Designing a minibinder against Kribbella immunity protein 7

How can a pair of helices grip a surface that mixes nonpolar side chains, charged groups and exposed backbone? Covering the nonpolar parts is generally favorable, but polar groups that lose their water need new partners. That is the problem posed by this site on immunity protein 7 of a Kribbella polymorphic toxin system.

The target's sequence is: MARTRLVAVFEYHGWATLRDSQDDWTTGEAADNLSKTAYDAVASAIADVRNDLQLADLRVVNGSAQLWLAGLRNHRQDDVIEVFQRIAQAAPWSYGMLHVYDDEVQGENQNRWVVWVMKRGLALPEADPYLSPHIGVVEDDLEEA

The 63-residue starting binder is: SEKRIRELRSLISYYGLTAAEVREKVARAEDAGDTDSAAMYKGMLAEVNDIISELERELEALL

Predicted structure:
């Protein structure tokens, strides 16, 4: 049994482009915004995970509503995944990713990053193809296959 | 309104694709004996089906 060193870790990094309608290029209408109702729902959802030590940021930049999430905790914080799901449902045409590492998880995803892929109104977990407990492309103690 | 009817039809179809994907994940988790994942995906499937049902009710009220 391989053992991960030391301190319990719950770490997450995520982004999403938020949309609650489709583009309509044939009429000149663009789904460049989140409706006020959806924006307020997302703002309410991220307030549950925002604090001085964790990033939960919603902005309109370049005409697009953007979400950023990041945190590092010494214990599991499942509510960030729940919040990501609430956001997906509030703005069903959104897309994005939330990368989560949870060293308390058991089984198949033990000691693995999981990516929650937001599309079509829900976020679904996938094994993260790029991140591992040791991320060789950025960490000095590496081995590559 | 006609715009809302089009939106609802699109949302129902869109969530239908999600439901199909989640259904496949339930089946794969059960085949692998991964009861925790299967339970998680079953919960997600129920939630998606509830959303679809609510959208269908709204659509029917507009027709």
């Amino acid at each position: 049994m391989a053992r991960t060193r030391l301190v319990a870790v719950f770490e997450y990094h995520g982004w999403a482009t938020l949309r609650d309608s489709q583009d309509d290029w044939t009429t000149g209408e663009a789904a460049d915004n989140l409706s006020k109702t959806a924006y307020d729902a997302v703002a309410s959802a991220i307030a549950d995970v925002r604090n001085d030590l964790q990033l939960a940021d919603l902005r309109v930049v370049n005409g697009s509503a953007q979400l950023w999430l990041a945190g590092l905790r010494n214990h599991r914080q499942d509510d960030v995944i729940e919040v990501f799901q609430r956001i997906a449902q509030a703005a069903p045409w959104s897309y994005g990713m939330l990368h989560v590492y949870d060293d308390e998880v058991q089984g198949e995803n033990q000691n693995r990053w999981v990516v929650w892929v937001m599309k079509r109104g829900l976020a679904l977990p996938e094994a993260d193809p790029y991140l591992s407990p040791h991320i060789g492309v950025v960490e000095d103690d590496l081995e590559e296959a | 309104s006609e715009k809302r009817i089009r939106e609802l039809r699109s949302l129902i179809s869109y969530y239908g694709l999600t439901a199909a994907e989640v259904r496949e994940k339930v089946a794969r988790a059960e085949d692998a004996g991964d009861t925790d994942s299967a339970a998680m995906y079953k919960g997600m499937l129920a939630e998606v089906n509830d959303i679809i049902s609510e959208l269908e009710r709204e659509l029917e009220a507009l027709l």

All structures and outcomes here are computed, and none is confirmed by experiment. Each design is made from the template, meaning the best design so far, and compared with it. Changes always refer to the binder.

1. How would T18E alter the interaction with the target? It is predicted to weaken it, so the starting binder remains the template. T18, in the binder's first helix, hydrogen bonds to the backbone of target R120 and rests against target L122. Glutamate touches both and forms a salt bridge with R120, but loses the backbone bond. An exposed charge pair may be a poor substitute for that bond.

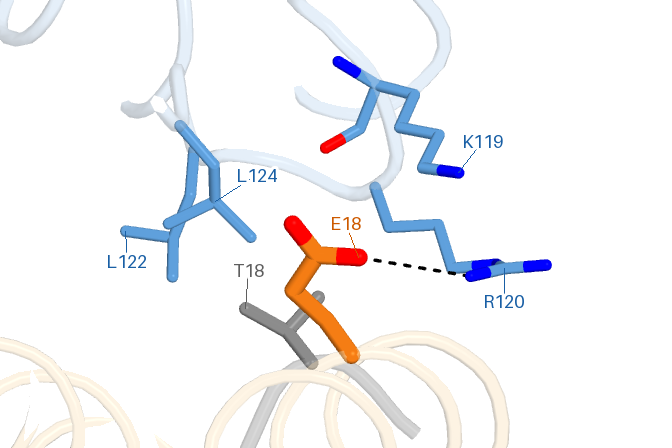
T18E near target R120 and L122, with the old side chain gray, the new one orange and target residues blue. Here and below, any dashes link polar atoms that lie close in one sampled model; a bond that most other predictions lack is treated as absent in the text.

2. After S10A+Y14F+Y15W, does the binder hold the target more or less avidly? Apparently neither; predicted binding is about level, and the template stays. Binder position 10 loses a faint contact with target W93, while F14 adds target P92 and G121, and W15 adds target Q89 and P92. Binder M44 also reaches target L124. Broader contact need not mean a better design.

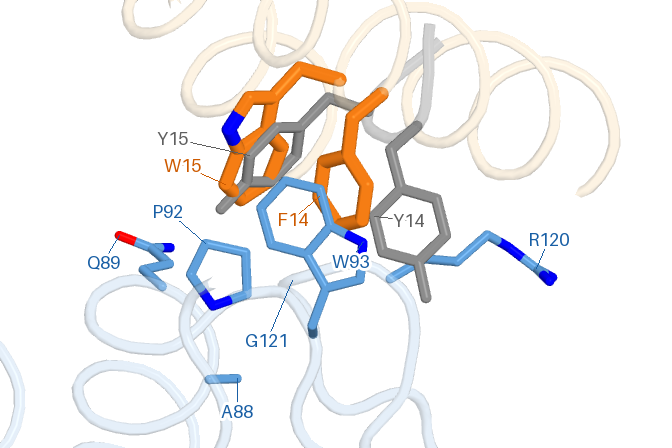
Y15W and Y14F beside target Q89, P92, W93, R120 and G121.

3. What, does L11Y do to binding? It erodes predicted binding and is dropped. Binder L11 lies against target P92 and W93, whereas the tyrosine design cannot be placed reliably on the target. The larger, stiffer side chain may not fit, though no dependable contacts are available to show this.

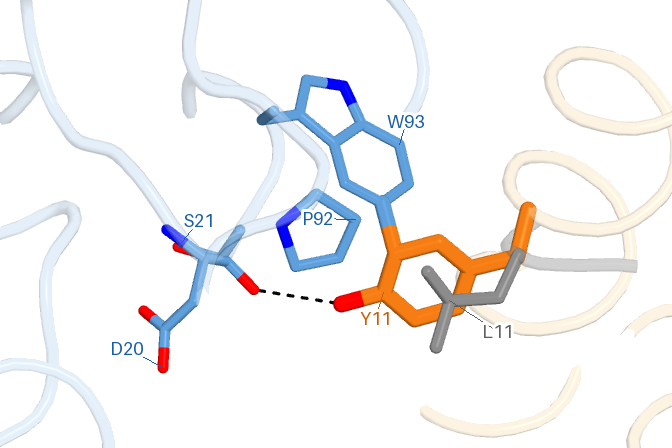
L11Y with target D20, S21, P92 and W93.

4. Is the E21W design worse at binding than the template? Yes, it is predicted to be far worse, and E21 stays. The binder's glutamate forms a salt bridge with target R120 and touches target L124, although it sits near the like charge of target E126. Tryptophan leaves the bound arrangement uncertain. Lost charge pairing, added bulk or both could be responsible.

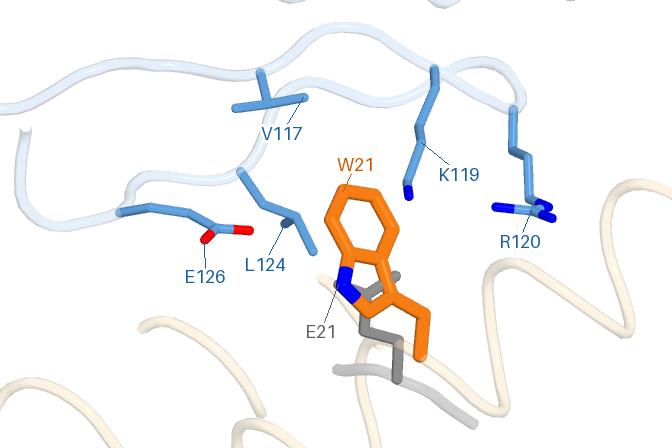
E21W among target R120, L124 and E126.

5. Does S10H damage the interface? No, binding is expected to hold at about the same level. Binder S10 only grazes target W93, while histidine lies against it and hydrogen bonds to target Q22. The new bond may do little more than replace one with water, and the change is not kept.

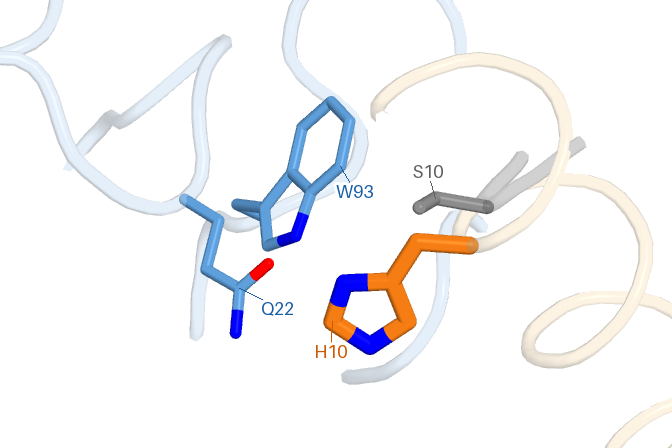
S10H next to target Q22 and W93.

6. What happens to binding when the binder carries K25R? Predicted binding improves, and this design becomes the template. Arginine keeps lysine's contact with target L124 and its salt bridge with target E126, and adds a hydrogen bond to the backbone of target P125. Its broad guanidinium group plausibly helps by serving side chain and backbone at once. Binder M44 also gains contact with target L122.

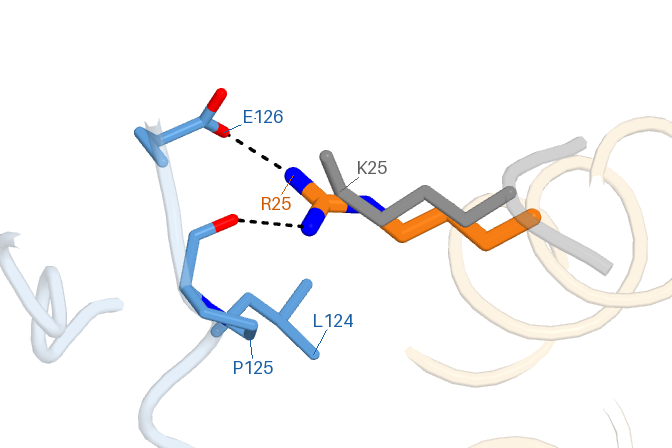
K25R alongside target L124, P125 and E126.

7. How would S10D affect the interaction? It likely would not, according to the prediction, and the template stands. Aspartate, like serine, merely brushes target Q22 and W93, so its charge seems to have little to act on.

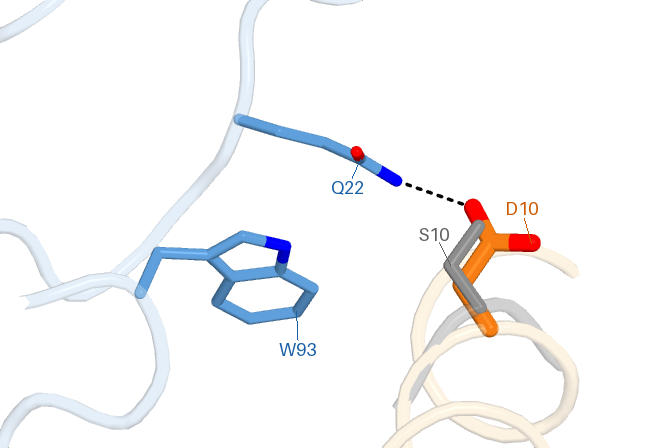
S10D beside target Q22 and W93.

8. With S10A+L11I+Y14W, is the target bound more or less avidly? More avidly, the prediction suggests, and all three changes enter the template. Binder A10 settles against target W93, while I11 gives up leucine's contact with target P92 and only skims W93. Binder W14 keeps tyrosine's contacts with target W93 and R120, and also meets P92 and hydrogen bonds to its backbone. Because the changes arrive together, none can take the credit alone.

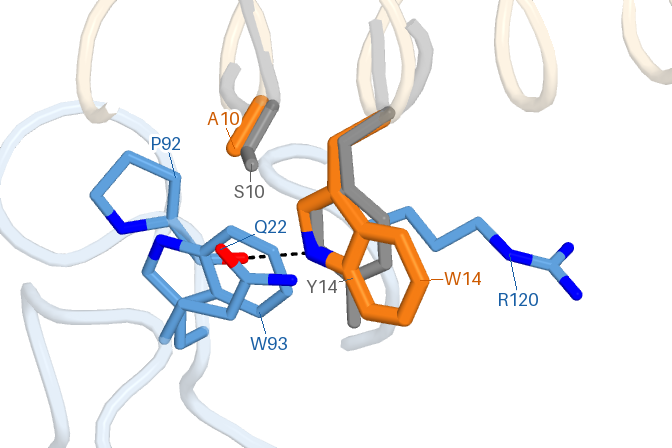
Y14W and S10A with target Q22, P92, W93 and R120.

9. Briefly, how does R25K affect binding? It erodes computed binding, so R25 stays. Lysine still touches target L124 and pairs with target E126, but the bond to the backbone of target P125 disappears. Binder E21 picks up target L124 and a salt bridge with target R120, while approaching the like charge of E126. This reversal supports the inference that arginine's backbone bond matters.

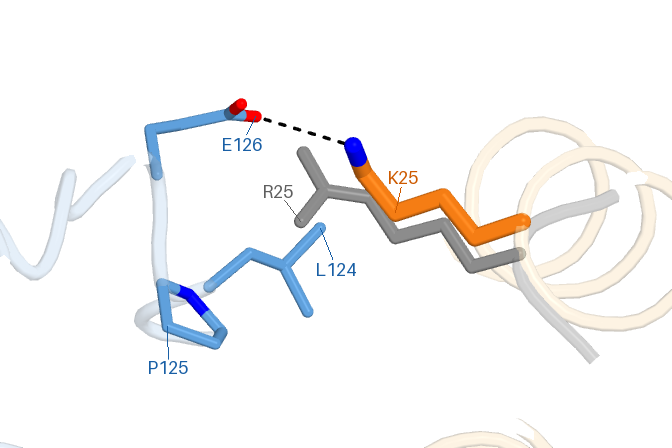
R25K near target L124, P125 and E126.

10. Does A10I+W14Y+R25K bind worse than the template? Yes, far worse in the prediction, and it is discarded. Binder I10 still meets target W93, and Y14 trades the backbone bond with target P92 for a hydrogen bond to W93. Binder K25 retains only target L124, and binder Y15 loses P92. The drop exceeds that for R25K alone, suggesting that one or both of the other changes add to the cost.

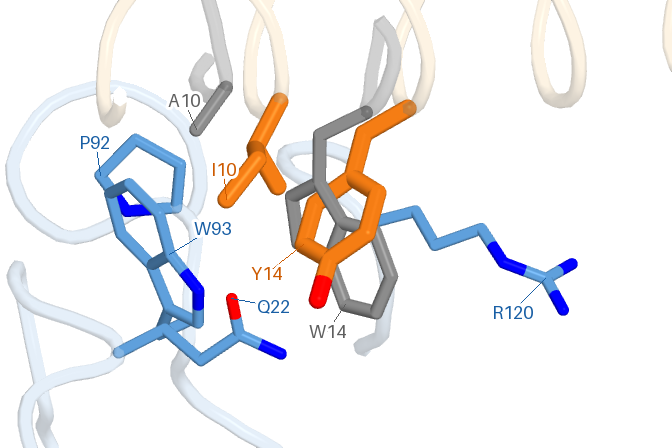
W14Y and A10I around target Q22, P92, W93 and R120.

11. Can you tell whether W14M harms the interface? It is predicted to benefit binding instead, and M14 joins the template. Methionine touches target P92, W93 and R120 as tryptophan does, without the hydrogen bond to the P92 backbone. The contacts alone do not explain the gain; perhaps a slimmer nonpolar side chain fits this patch more comfortably than a large ring system.

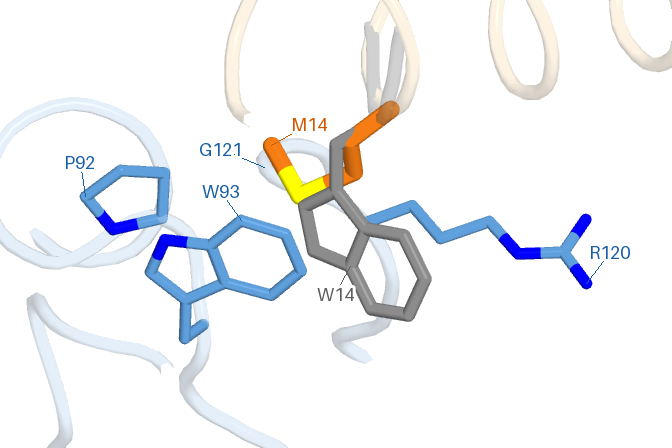
W14M against target P92, W93 and R120.

12. What becomes of binding with M14W+Y41F+M44R? Modelled binding deteriorates sharply, and the template stays. M14W undoes the preceding gain. In the binder's second helix, F41 keeps tyrosine's contact with target P125, but R44 only grazes target Q85, W116, L122 and L124, where methionine sits firmly against W116 and L122. A charge on this largely nonpolar patch may add to the loss, though its effect is not isolated.

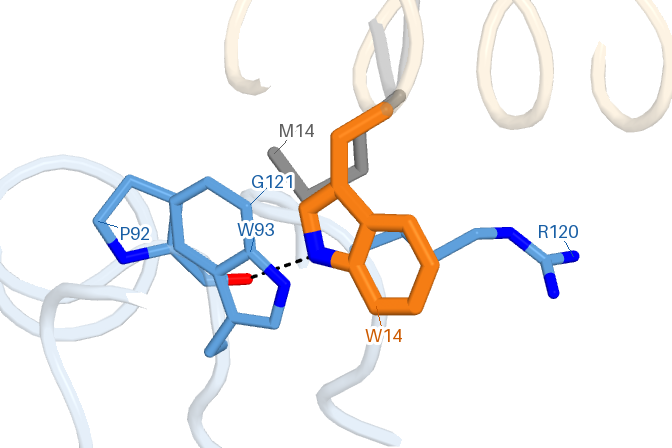
M14W beside target P92, W93 and R120.

13. How would Y41A change the interaction? It is expected to weaken it, so Y41 is retained. The binder's tyrosine lies against target P125, and alanine makes no lasting contact. Binder M44 spreads to target L124 and P125, binder I11 shifts from target W93 to P92, and binder Y15 loses P92. Aromatic rings pair well with proline, and these adjustments apparently cannot replace that pairing.

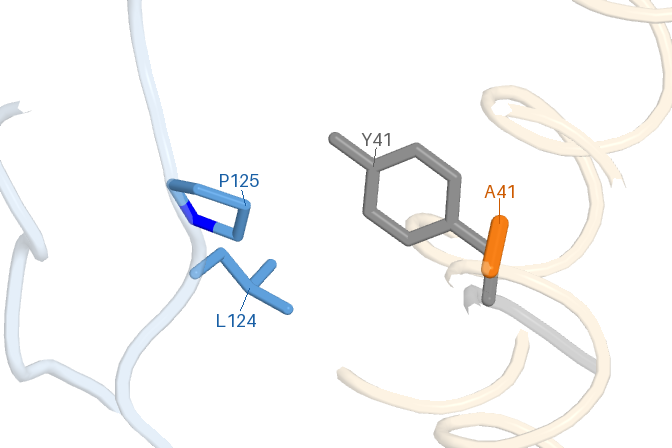
Y41A with target L124 and P125.

14. After T18K+R25I+M40I, is binding more or less avid? Much less avid, by prediction, and the design is set aside. In the template, T18 and R25 bond to the backbone of target R120 and P125 respectively, and M40 touches P125. The altered binder has no dependable placement. Losing both polar anchors is a plausible cause, but the three changes cannot be separated.

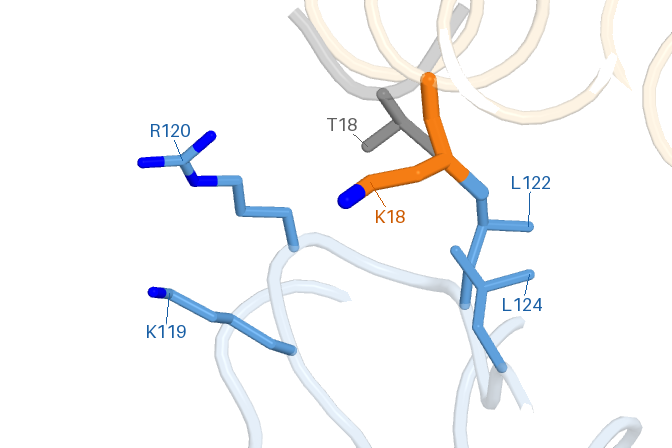
T18K near target R120, L122 and L124.

15. In short, what does Y15W+L17K+R25P do to binding? It erodes predicted binding and is not adopted. Binder W15 reaches target Q89 but lacks tyrosine's bond to the backbone of target G121, while K17 still touches target R120. Binder P25 loses all of arginine's contacts, and proline may also distort the helix. Other contacts rearrange, with binder A10 and I11 leaving target W93 and binder M44 leaving target W116, so several losses could contribute.

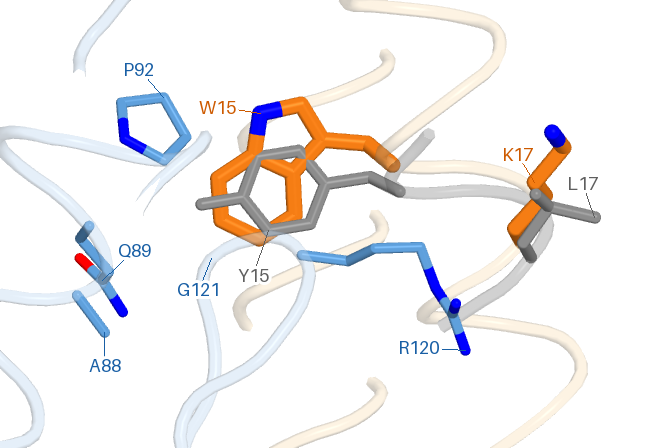
Y15W and L17K among target Q89, P92, R120 and G121.

16. Is R25I+M40Y+V48Y a poorer binder than the template? Yes, it is predicted to be far poorer, and the template stands. Isoleucine cannot make arginine's polar bonds to target P125 and E126. The tyrosines add bulk where binder M40 meets P125 and binder V48 skims target L122. With no reliable bound structure, both lost bonding and crowding remain conjectures.

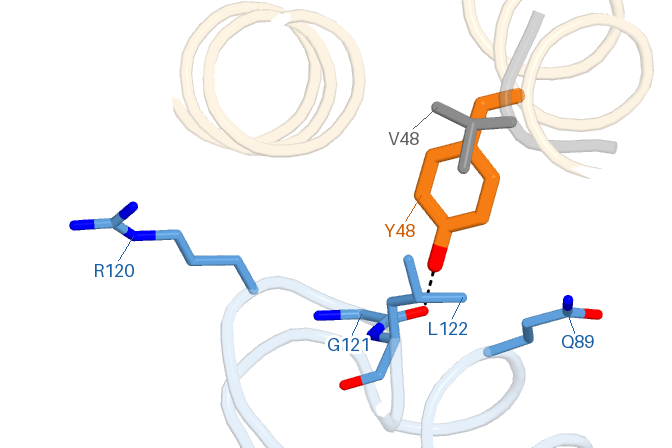
V48Y near target Q89, G121 and L122.

17. Would I51V damage the interface? No, computed binding holds about steady, and the template keeps I51. Both side chains rest against target Q89, suggesting that isoleucine's extra carbon contributes little.

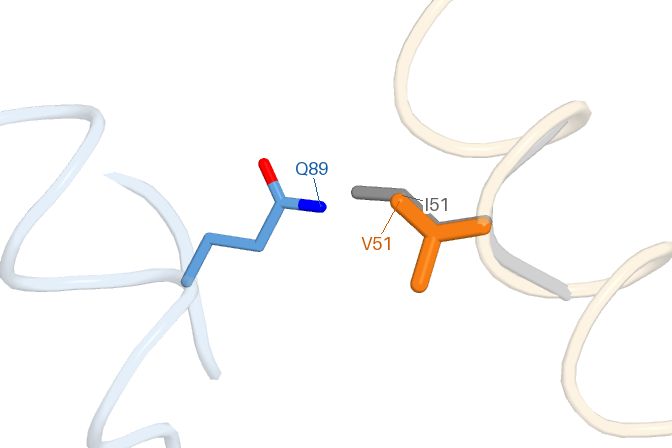
I51V next to target Q89.

18. What happens to binding when the binder carries M14I? It is predicted to stay level, and M14 remains. Isoleucine covers target P92, W93 and R120 just as methionine does. The patch therefore seems to suit a medium-sized nonpolar side chain, without requiring methionine's sulfur or flexibility.

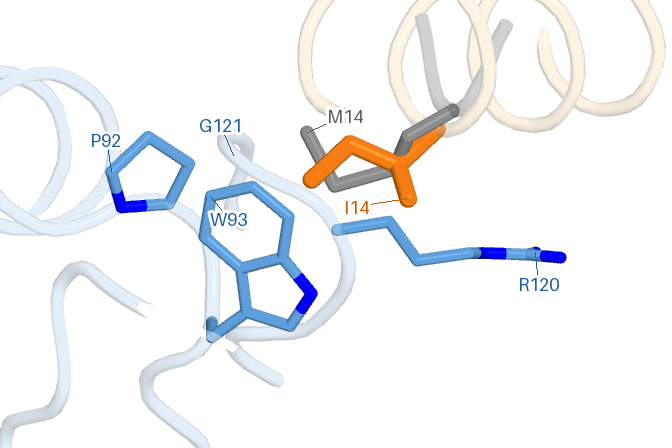
M14I against target P92, W93 and R120.

19. How would D34N alter the interaction? It is expected to make little difference, so the template is unchanged. D34, in the binder's loop, sits near the like charge of target E108, and asparagine replaces that repulsion with a hydrogen bond. The contacts do not explain the lack of gain, though water may weaken both interactions.

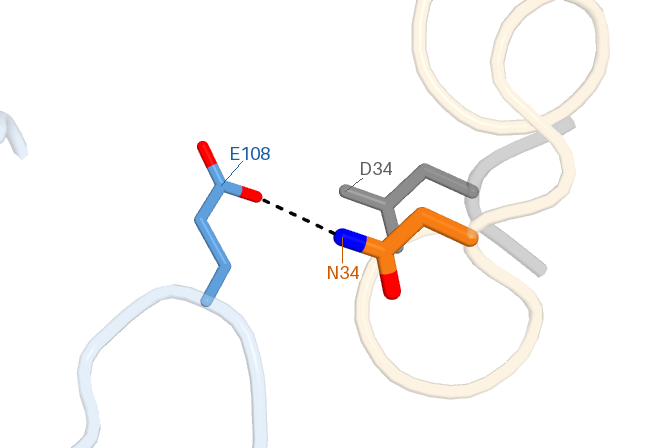
D34N beside target E108.

The best design overall is design 11, which carries S10A+L11I+Y14M+K25R relative to the start. It is predicted to bind far better than the starting binder, and its interface is modelled with confidence.

Its sequence is: SEKRIRELRAIISMYGLTAAEVRERVARAEDAGDTDSAAMYKGMLAEVNDIISELERELEALL

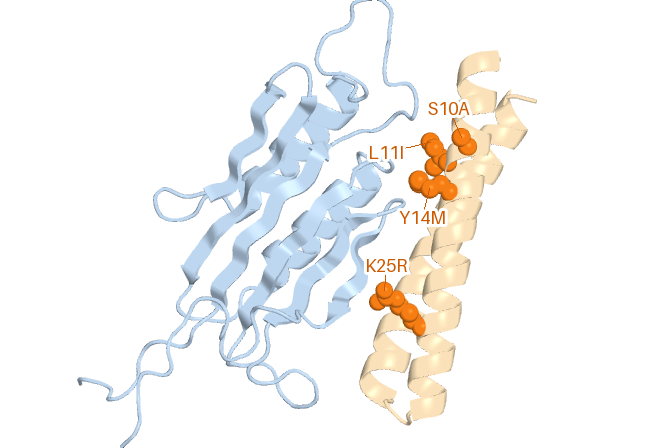
The whole final complex, with the target pale blue, the binder pale orange and side chains that differ from the start as orange spheres.

What does this target want from a binder? The predictions favor nonpolar coverage anchored by hydrogen bonds to the target's backbone. In the binder's first helix, that means threonine at 18 for the backbone of target R120, and arginine at 25 for the backbone of target P125 and the charge of E126. Binder position 14 does best with methionine or isoleucine against target P92, W93 and R120, accompanied in the best design by A10, I11 and Y15. In the second helix, the predictions favor an aromatic ring at 41 against target P125 and, less certainly, methionine at 44 against target W116 and L122.

The single changes tried at binder positions 10, 34 and 51 make little predicted difference. The predictions disfavor tyrosine at 11, glutamate at 18, tryptophan at 21, lysine at 25 and alanine at 41. Lysine at 18, isoleucine or proline at 25, arginine at 44 and tyrosine at 40 or 48 also warrant caution, although they appear only in combinations.